# Designing a nanobody against ribonuclease VapC

The target is ribonuclease VapC from Verrucomicrobiota.

Target sequence: MIGCLLDTGPLVTLLDRAEPEHASVSNFLSHFQGYRLLTTGAVITEAFHFLSDVREGPERLVSFLAESATEVYDAFGPAALSTAARLMAKYADRPMDFADATLVWLAEQTGTDRVLTLDRRGFRAYRFGRSRRFHLVLDA

Starting nanobody, numbered sequentially like the target: QVQLQESGGGLVQAGGSLRLSCAASGNIYIILFMGWYRQAPGKEREFVAAIAYDGITNYADSVKGRFTISRDNAKNTVYLQMNSLKPEDTAVYYCASGLPIYWGQGTQVTVSS

Here is the predicted structure of the unmutated complex.
């Protein structure tokens, strides 16, 4: 199975029917096979925040994580936090938020270069490892 | 864990119809995606149709207009109504849930010419 980082945008968009891109994200994910989804606790925390006032939003998030077998990595340890702070300083002009920084950290930890994101401006600019680029799966 | 049980397969003549059912069971709150895949002998498993919990449907081009997917959320059951069947629809049909990570054991559909 091919690894793919899961960002907050597509996750919230899938689980909130009122989102403008809901149908396109839902359609993409209904064909989605052969991928192993990876994310961080920061992304999950952010998703719970945005879904707190969506009908059954928190419950839908838990169901999605179970149904997708998404691997959630703890990005709150000292090394991950230090890396996130350096990345946010490096990309301050974008800017990079903390959840995005933890996904770049996770790319470093796993070698995963695929990302499911709606933030094209950010992830087209971010690099990891020895200047590796991200492959944005929604652009394909 | 989610368990999927298909039913409704069989032998049918070209132009005929079949209705497949798939019941999901297990320790689950909401099943966000349910769908159908098929595999003909010597071919890769291919997408047929999917339905989200909110009713949004998606179909492979080869079955649009002939197949209809529906679901009963109270029963965690998905249905595939297959009309105007063709010999090339002959395959093992698999129920799937998730993205997908849970698979049924499959039901044979055979369309004779």
């Amino acid at each position: 199975m091919i690894g793919c980082l899961l960002d907050t945008g597509p996750l919230v968009t899938l689980l909130d029917r009122a989102e403008p891109e809901h149908a396109s994200v839902s359609n993409f994910l209904s064909h989605f096979q052969g991928y192993r989804l990876l994310t961080t606790g920061a992304v999950i925390t952010e998703a719970f925040h945005f879904l707190s006032d969506v009908r059954e939003g928190p419950e839908r998030l838990v169901s999605f994580l179970a149904e997708s077998a998404t691997e959630v990595y703890d990005a709150f340890g000292p090394a991950a936090l230090s890396t996130a702070a350096r990345l946010m300083a490096k990309y301050a002009d974008r800017p990079m938020d903390f959840a995005d920084a933890t996904l770049v950290w996770l790319a470093e930890q796993t070698g995963t270069d695929r990302v499911l994101t709606l933030d094209r401006r950010g992830f087209r600019a971010y690099r990891f490892g020895r200047s590796r680029r991200f492959h944005l799966v929604l652009d394909a | 864990q989610v368990q999927l049980q298909e039913s409704g397969g069989g032998l049918v003549q070209a132009g005929g119809s079949l209705r497949l059912s798939c019941a999901a069971s297990g320790n689950i709150y909401i099943i966000l995606f349910m769908g159908w895949y098929r595999q003909a002998p010597g071919k890769e498993r291919e997408f047929v149709a999917a339905i989200a919990y909110d009713g949004i449907t998606n179909y492979a081009d080869s079955v649009k207009g002939r197949f209809t997917i529906s679901r009963d959320n109270a029963k965690n059951t998905v249905y595939l109504q297959m009309n105007s069947l063709k010999p090339e629809d002959t395959a093992v049909y698999y129920c799937a849930s998730g993205l997908p990570i849970y698979w049924g054991q499959g039901t044979q559909v055979t369309v004779s010419s």

All structures and binding outcomes here are computational predictions, and none has been measured.

## 1. G98L

Does G98L, in the binder's CDR3, reduce affinity for the target? Yes, predicted affinity falls. The glycine only grazes target E67, and with leucine the model finds no convincing way to dock the binder. The loop in its present form may have trouble accommodating a side chain here. We keep the starting design.

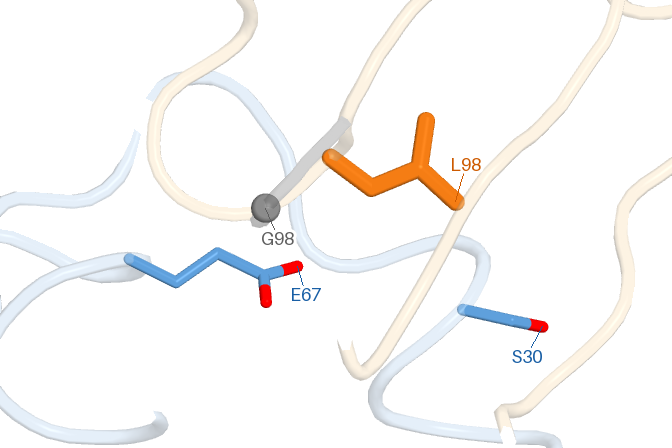
G98L near target S30 and E67, with the old side chain in gray, the new one in orange and target residues in blue. Throughout, dashed lines are the polar contacts of just the one model drawn; the discussion ignores those that don't recur across predictions.

## 2. P100G

Should we expect P100G, also in CDR3, to boost binding? Yes, a boost is predicted. The proline just brushes target F32, and glycine makes no lasting contact. The gains appear elsewhere: binder Y29 adds a backbone hydrogen bond to target S63, and binder Y102 settles against target E67. Removing proline's rigid ring may let the binder seat itself better. We carry P100G forward.

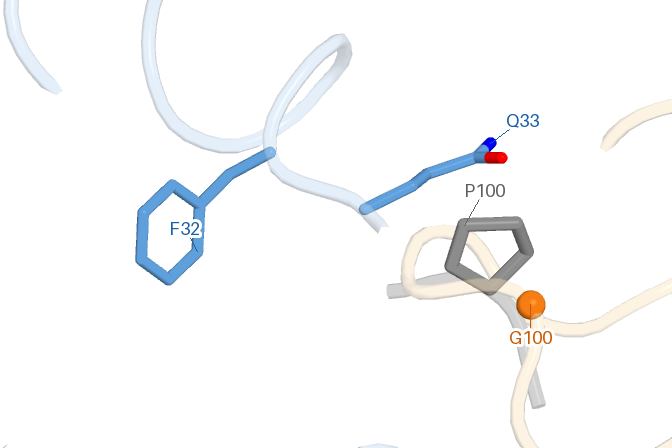
P100G beside target F32 and Q33.

## 3. Y29I+F33S+Y102D

What is the net effect of Y29I+F33S+Y102D on the best design so far? A large predicted loss. In CDR1, Y29 rests on target E59 and V62, and F33 on target L14 and S30, while Y102 in CDR3 meets target E67. With all three rings gone, no reliable complex emerges. Lost hydrophobic contact and an aspartate near a glutamate could both hurt, but we cannot separate them.

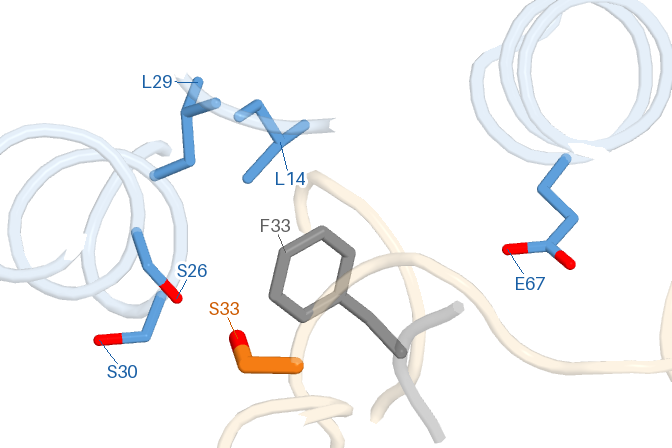
F33S with target L14, S26, L29, S30 and E67.

## 4. Y53S

Does Y53S, in CDR2, weaken the binder's hold? Yes, modelled binding is weaker. The tyrosine hydrogen-bonds to the backbone of target L14 and L15 and lies against target R17, H22 and R60. Serine retains only a glancing contact with R60. It also has a hydroxyl, but probably lacks the reach to deliver it to the same place.

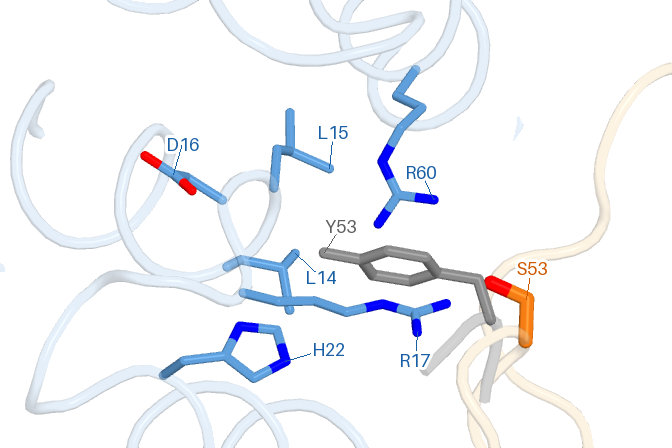
Y53S among target L14, L15, R17, H22 and R60.

## 5. L99S

Is L99S likely to improve binding? No, expect a steep decline. This CDR3 leucine nestles against target F32, F64 and S68, and the serine variant has no dependable docked arrangement. Phenylalanine rings offer a greasy surface that suits leucine, and a small polar side chain presumably leaves it poorly covered.

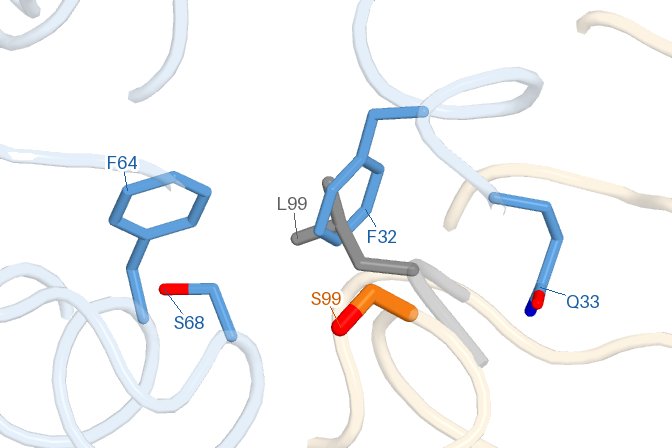
L99S facing target F32, Q33, F64 and S68.

## 6. Y29H+L32Y+G98N

Where does Y29H+L32Y+G98N leave binding on balance? At a predicted net loss. Binder N98 gains hydrogen bonds to target E67, but CDR1 gives up ground. Its H29 only skims target E59 and S63, and its Y32 lies against target L14 and L15, losing leucine's packing with R60, F64 and E67. Binder I30 and F33 also lose their backbone hydrogen bonds to target S63 and E67, respectively. The disturbance along CDR1 seems to outweigh the new bonds.

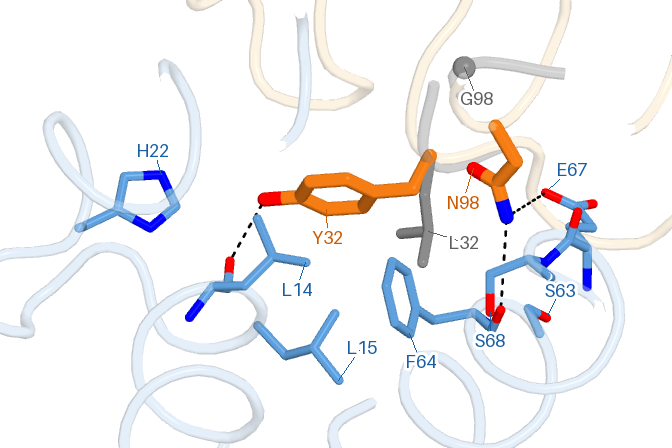
L32Y+G98N with target L14, L15, S63, F64 and E67.

## 7. F33N

Does F33N lower affinity? Yes, the predicted drop is large. Binder F33 covers target L14 and S30 and makes a backbone hydrogen bond to target E67. With asparagine, the model cannot place the binder with any certainty. Asparagine could form the same backbone bond, so the missing hydrophobic ring is the likelier cause, which also fits the variant containing F33S.

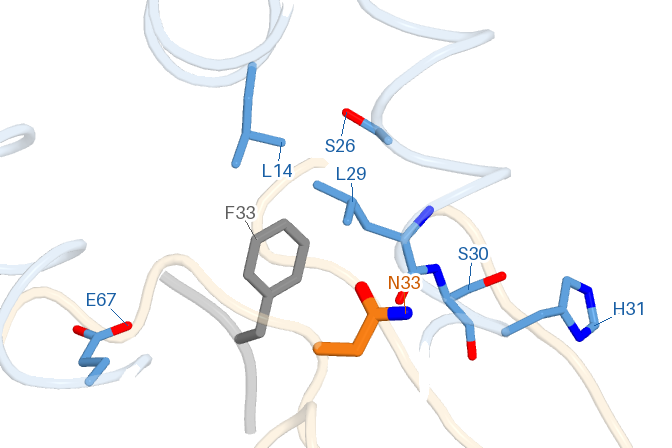
F33N near target L14, S26, L29, S30 and E67.

## 8. N58T+G98T+L99G

Should we expect a gain from N58T+G98T+L99G? No, expect a sharp decline, with no credible complex. Beforehand, N58 in CDR2 has only faint contact with target S30 and H31, and binder G98 has no steady partner. Binder L99, however, sits on target F32, F64 and S68. Given the result of L99S alone, removing the leucine is the leading suspect, though the threonines may contribute.

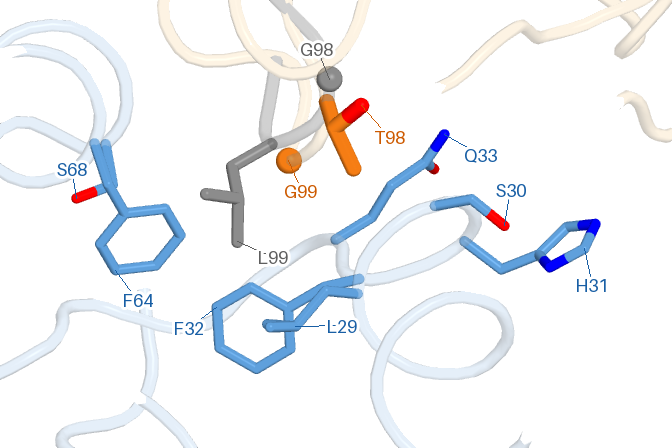
G98T+L99G with target S30, H31, F32, F64 and S68.

## 9. L32Y+A52Y+Y102F

What does L32Y+A52Y+Y102F do to binding overall? It brings a large computed loss, and the binder finds no well-defined position. Binder L32 had fitted against target L15, R60, F64 and E67, binder A52 had grazed target S26, and binder Y102 had leaned on E67. The two new tyrosines may crowd CDR1 and CDR2, but without a trustworthy structure that remains a guess.

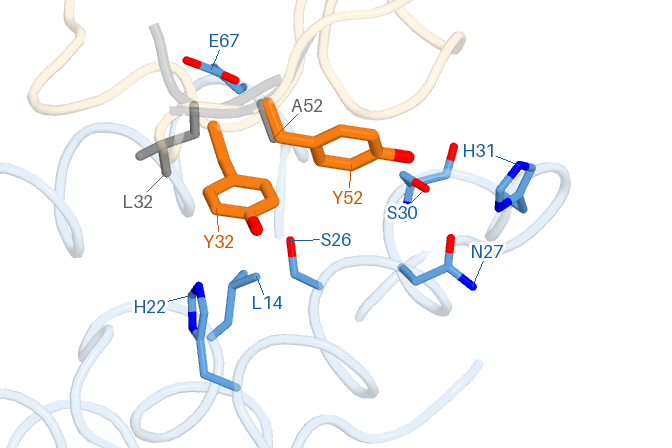
L32Y+A52Y, with the variant laid onto the earlier design's pose, near target L14, H22, S26, S30 and E67.

## 10. Y53R

Does Y53R reduce affinity? Yes, predicted affinity falls a long way, and no clear binding mode remains. The tyrosine's neighbours include target R17 and R60, so arginine would bring a positive charge close to two others. It may also fail to replace the hydrogen bonds to the backbone of target L14 and L15. Repulsion could explain why it fares worse than serine.

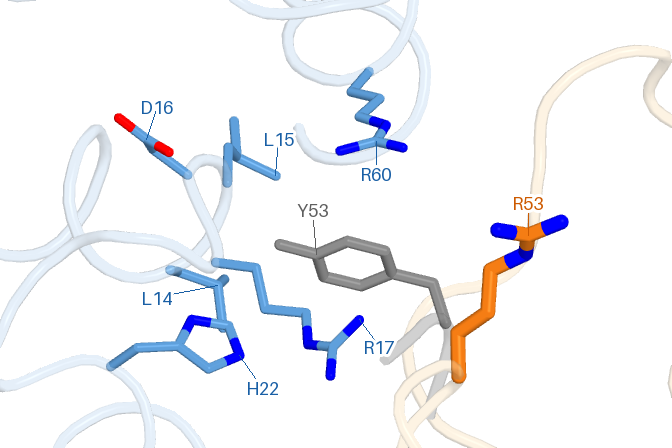
Y53R among target L14, L15, R17, H22 and R60.

## 11. I30Q+I31V+Y102F

Would you expect I30Q+I31V+Y102F to strengthen binding? The prediction is instead a large decline. Binder Q30 keeps the backbone hydrogen bond to target S63, V31 brushes target E67 as isoleucine did, and F102 rests on E67 as tyrosine did. The contacts do not explain this result.

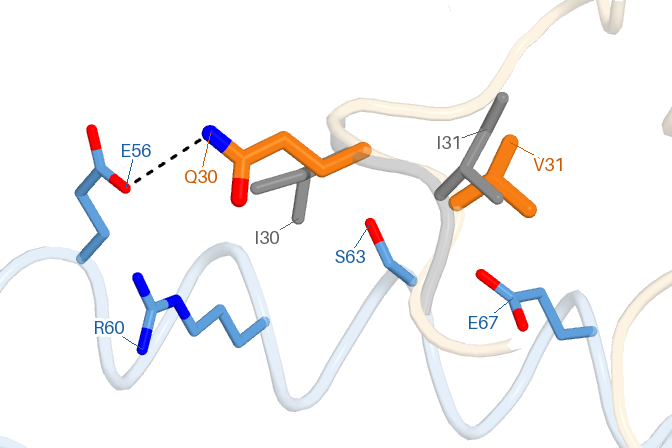
I30Q+I31V beside target E56, R60, S63 and E67.

## 12. Y29F+L99S+I101A

What is the net result of Y29F+L99S+I101A? A heavy predicted loss, with no believable docking. Y29F removes a hydroxyl from the ring beside target E59 and V62, and I101A shortens a side chain that meets target S68. L99S again takes the leucine away from target F32 and F64. That change was very costly alone, so we learn little about the other two.

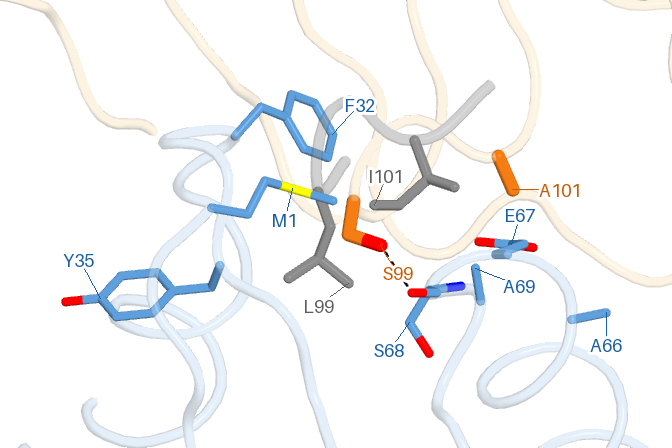
L99S+I101A with target F32, Y35, E67, S68 and A69.

## 13. Y29S+I31F+L32F

Does Y29S+I31F+L32F, all in CDR1, reduce affinity? No, it raises predicted affinity. Binder S29 trades tyrosine's packing for hydrogen bonds to target E59 and S63. Binder F31 lies against target E67, which isoleucine hardly reached. Binder F32 keeps leucine's contacts with target L15, R60 and F64, along with the backbone hydrogen bond to E67, and binder I28 gains contact with target A66.

Phenylalanine at binder position 32 may suit this largely nonpolar patch better than tyrosine with its hydroxyl, but neither is tested alone. We carry all three changes forward alongside P100G.

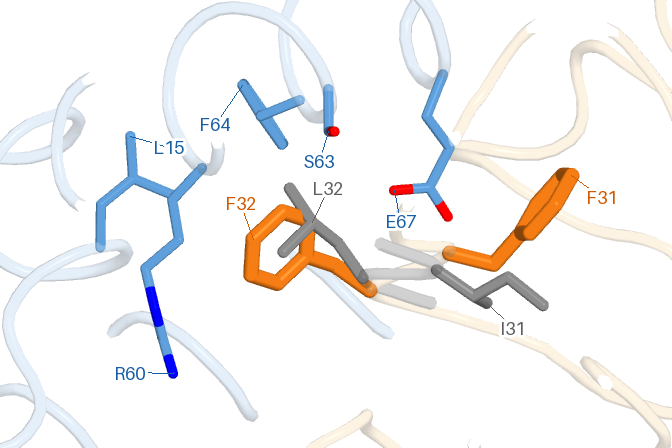
I31F+L32F against target L15, R60, S63, F64 and E67.

## 14. F31V+Y53T+Y102K

Should F31V+Y53T+Y102K give binding a lift? No, expect a large decline. Binder V31 scarcely reaches target E67, and K102 loses both tyrosine's contact with E67 and its hydrogen bond to the backbone of target A66. Binder I28 also comes away from target S63, A66 and E67. Binder Y53 by now only grazes target R60, as does threonine, so the damage seems to centre on the target helix carrying E67.

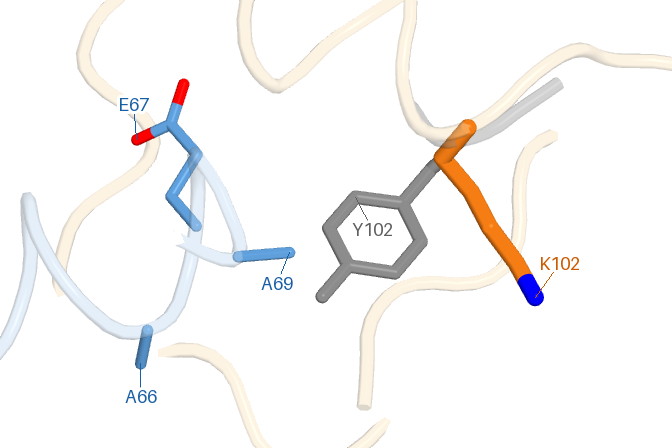
Y102K near target A66, E67 and A69.

## 15. F32W+D54E+I101P

How does binding come out with F32W+D54E+I101P? At a net loss in the model. Binder W32 keeps phenylalanine's partners, adding contact with target S63 and a hydrogen bond to the backbone of target R60. Binder E54 retains a hydrogen bond to target H22, reaches R17 and forms a salt bridge with R60.

Against that, binder P101 keeps target A69 but loses S68, and binder Y37 and G98 lose hydrogen bonds to target Q33 and E67, respectively. With gains and losses mixed, the contacts give no clear reason for the decline.

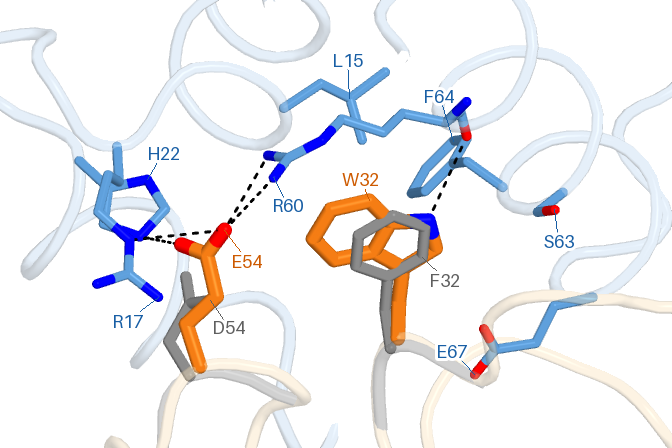
F32W+D54E with target L15, R17, H22, R60, S63 and F64.

## 16. S29R+A52S+G98L

Does S29R+A52S+G98L cost affinity? No, predicted affinity rises. Binder R29 exchanges serine's hydrogen bonds for salt bridges with target E56 and E59, a natural match of opposite charges. Binder S52 has no lasting contact where alanine brushed target S26. Binder L98 replaces glycine's backbone hydrogen bond to target E67 with packing against target F64, E67 and S68. Elsewhere, binder D54 gains a salt bridge with target R60, while binder Y102 loses its contacts with target A66 and E67.

Recall that G98L hurt the starting design. P100G or the reshaped CDR1 may have made room for it, or its companions may offset its cost. We keep all three changes.

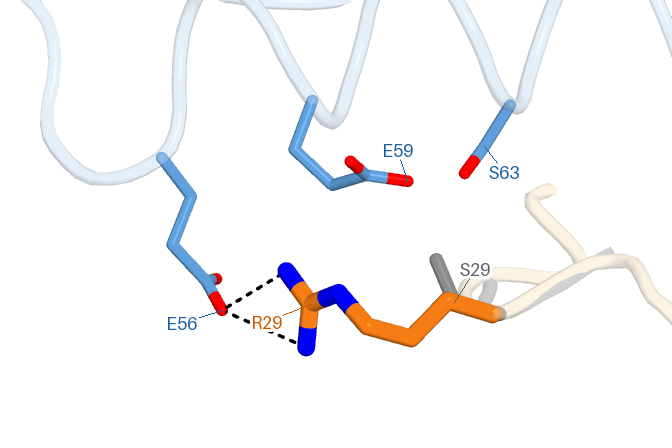
S29R beside target E56, E59 and S63.

## 17. F33T+D54E+G100Q

Can we expect tighter binding from F33T+D54E+G100Q? No, a large decline is predicted, and the complex is no longer reliably modelled. Binder F33 had spanned target L14, S26, L29 and S30, a surface threonine is probably too small to cover. D54E lengthens the side chain paired with target R60, and G100Q removes a flexible glycine near target Q33. Either may contribute, but the earlier F33N result points toward the lost ring.

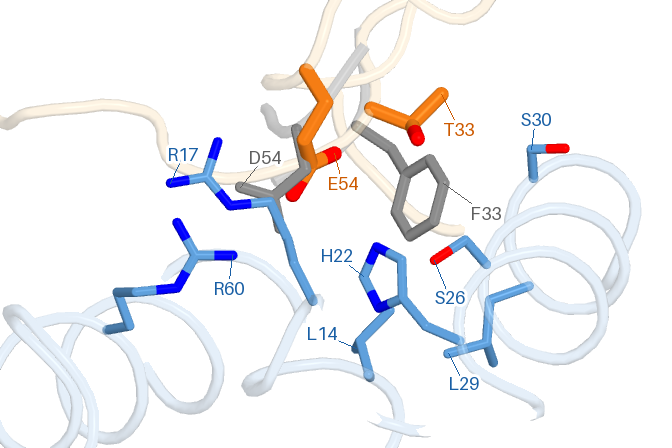
F33T+D54E with target L14, R17, H22, L29, S30 and R60.

## What this target wants from a binder

The best design overall is variant 16, which carries Y29R+I31F+L32F+A52S+G98L+P100G relative to the start and is predicted to bind far better.

Final sequence: QVQLQESGGGLVQAGGSLRLSCAASGNIRIFFFMGWYRQAPGKEREFVAAISYDGITNYADSVKGRFTISRDNAKNTVYLQMNSLKPEDTAVYYCASLLGIYWGQGTQVTVSS

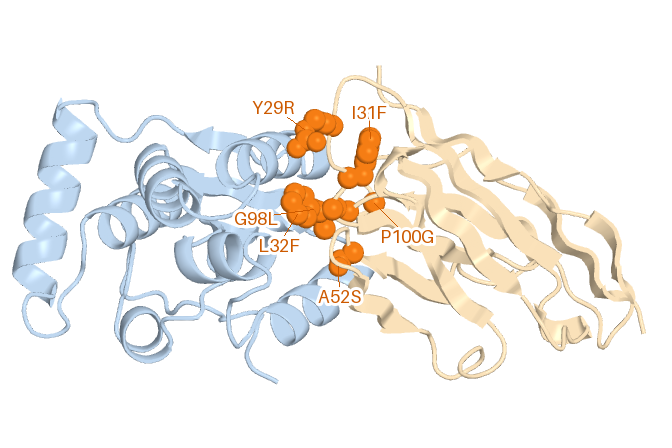
The whole final complex, with the target in pale blue, the binder in pale orange and side chains that differ from the start as orange spheres.

The predictions most clearly favor hydrophobic anchors at binder positions 33 and 99: a phenylalanine over target L14 and L29, and a leucine against target F32, L37 and S68. Every variant that shrinks either or makes it polar fares far worse.

They also favor close coverage of the target helix from E59 to S68. Binder I30, F32 and F33 make backbone hydrogen bonds to target S63 or E67, while binder I28, F31, F32, L98 and I101 lay nonpolar side chains along the helix. Complementary charges accompany this packing, with binder R29 facing target E56 and E59 and binder D54 facing target R60. Of the retained changes, only P100G shows a predicted benefit alone, apparently by freeing CDR3; the rest are supported as groups.

Besides preserving the anchors, the predictions favor keeping tyrosine at binder position 53 and avoiding serine or, especially, arginine there. Tyrosine or tryptophan at binder position 32, valine at 31 and replacements of Y102 occur only in losing combinations, so those warnings are less certain. Extra contacts do not guarantee better predicted binding, and a change that loses in one setting, as G98L does, can belong to a better design in another.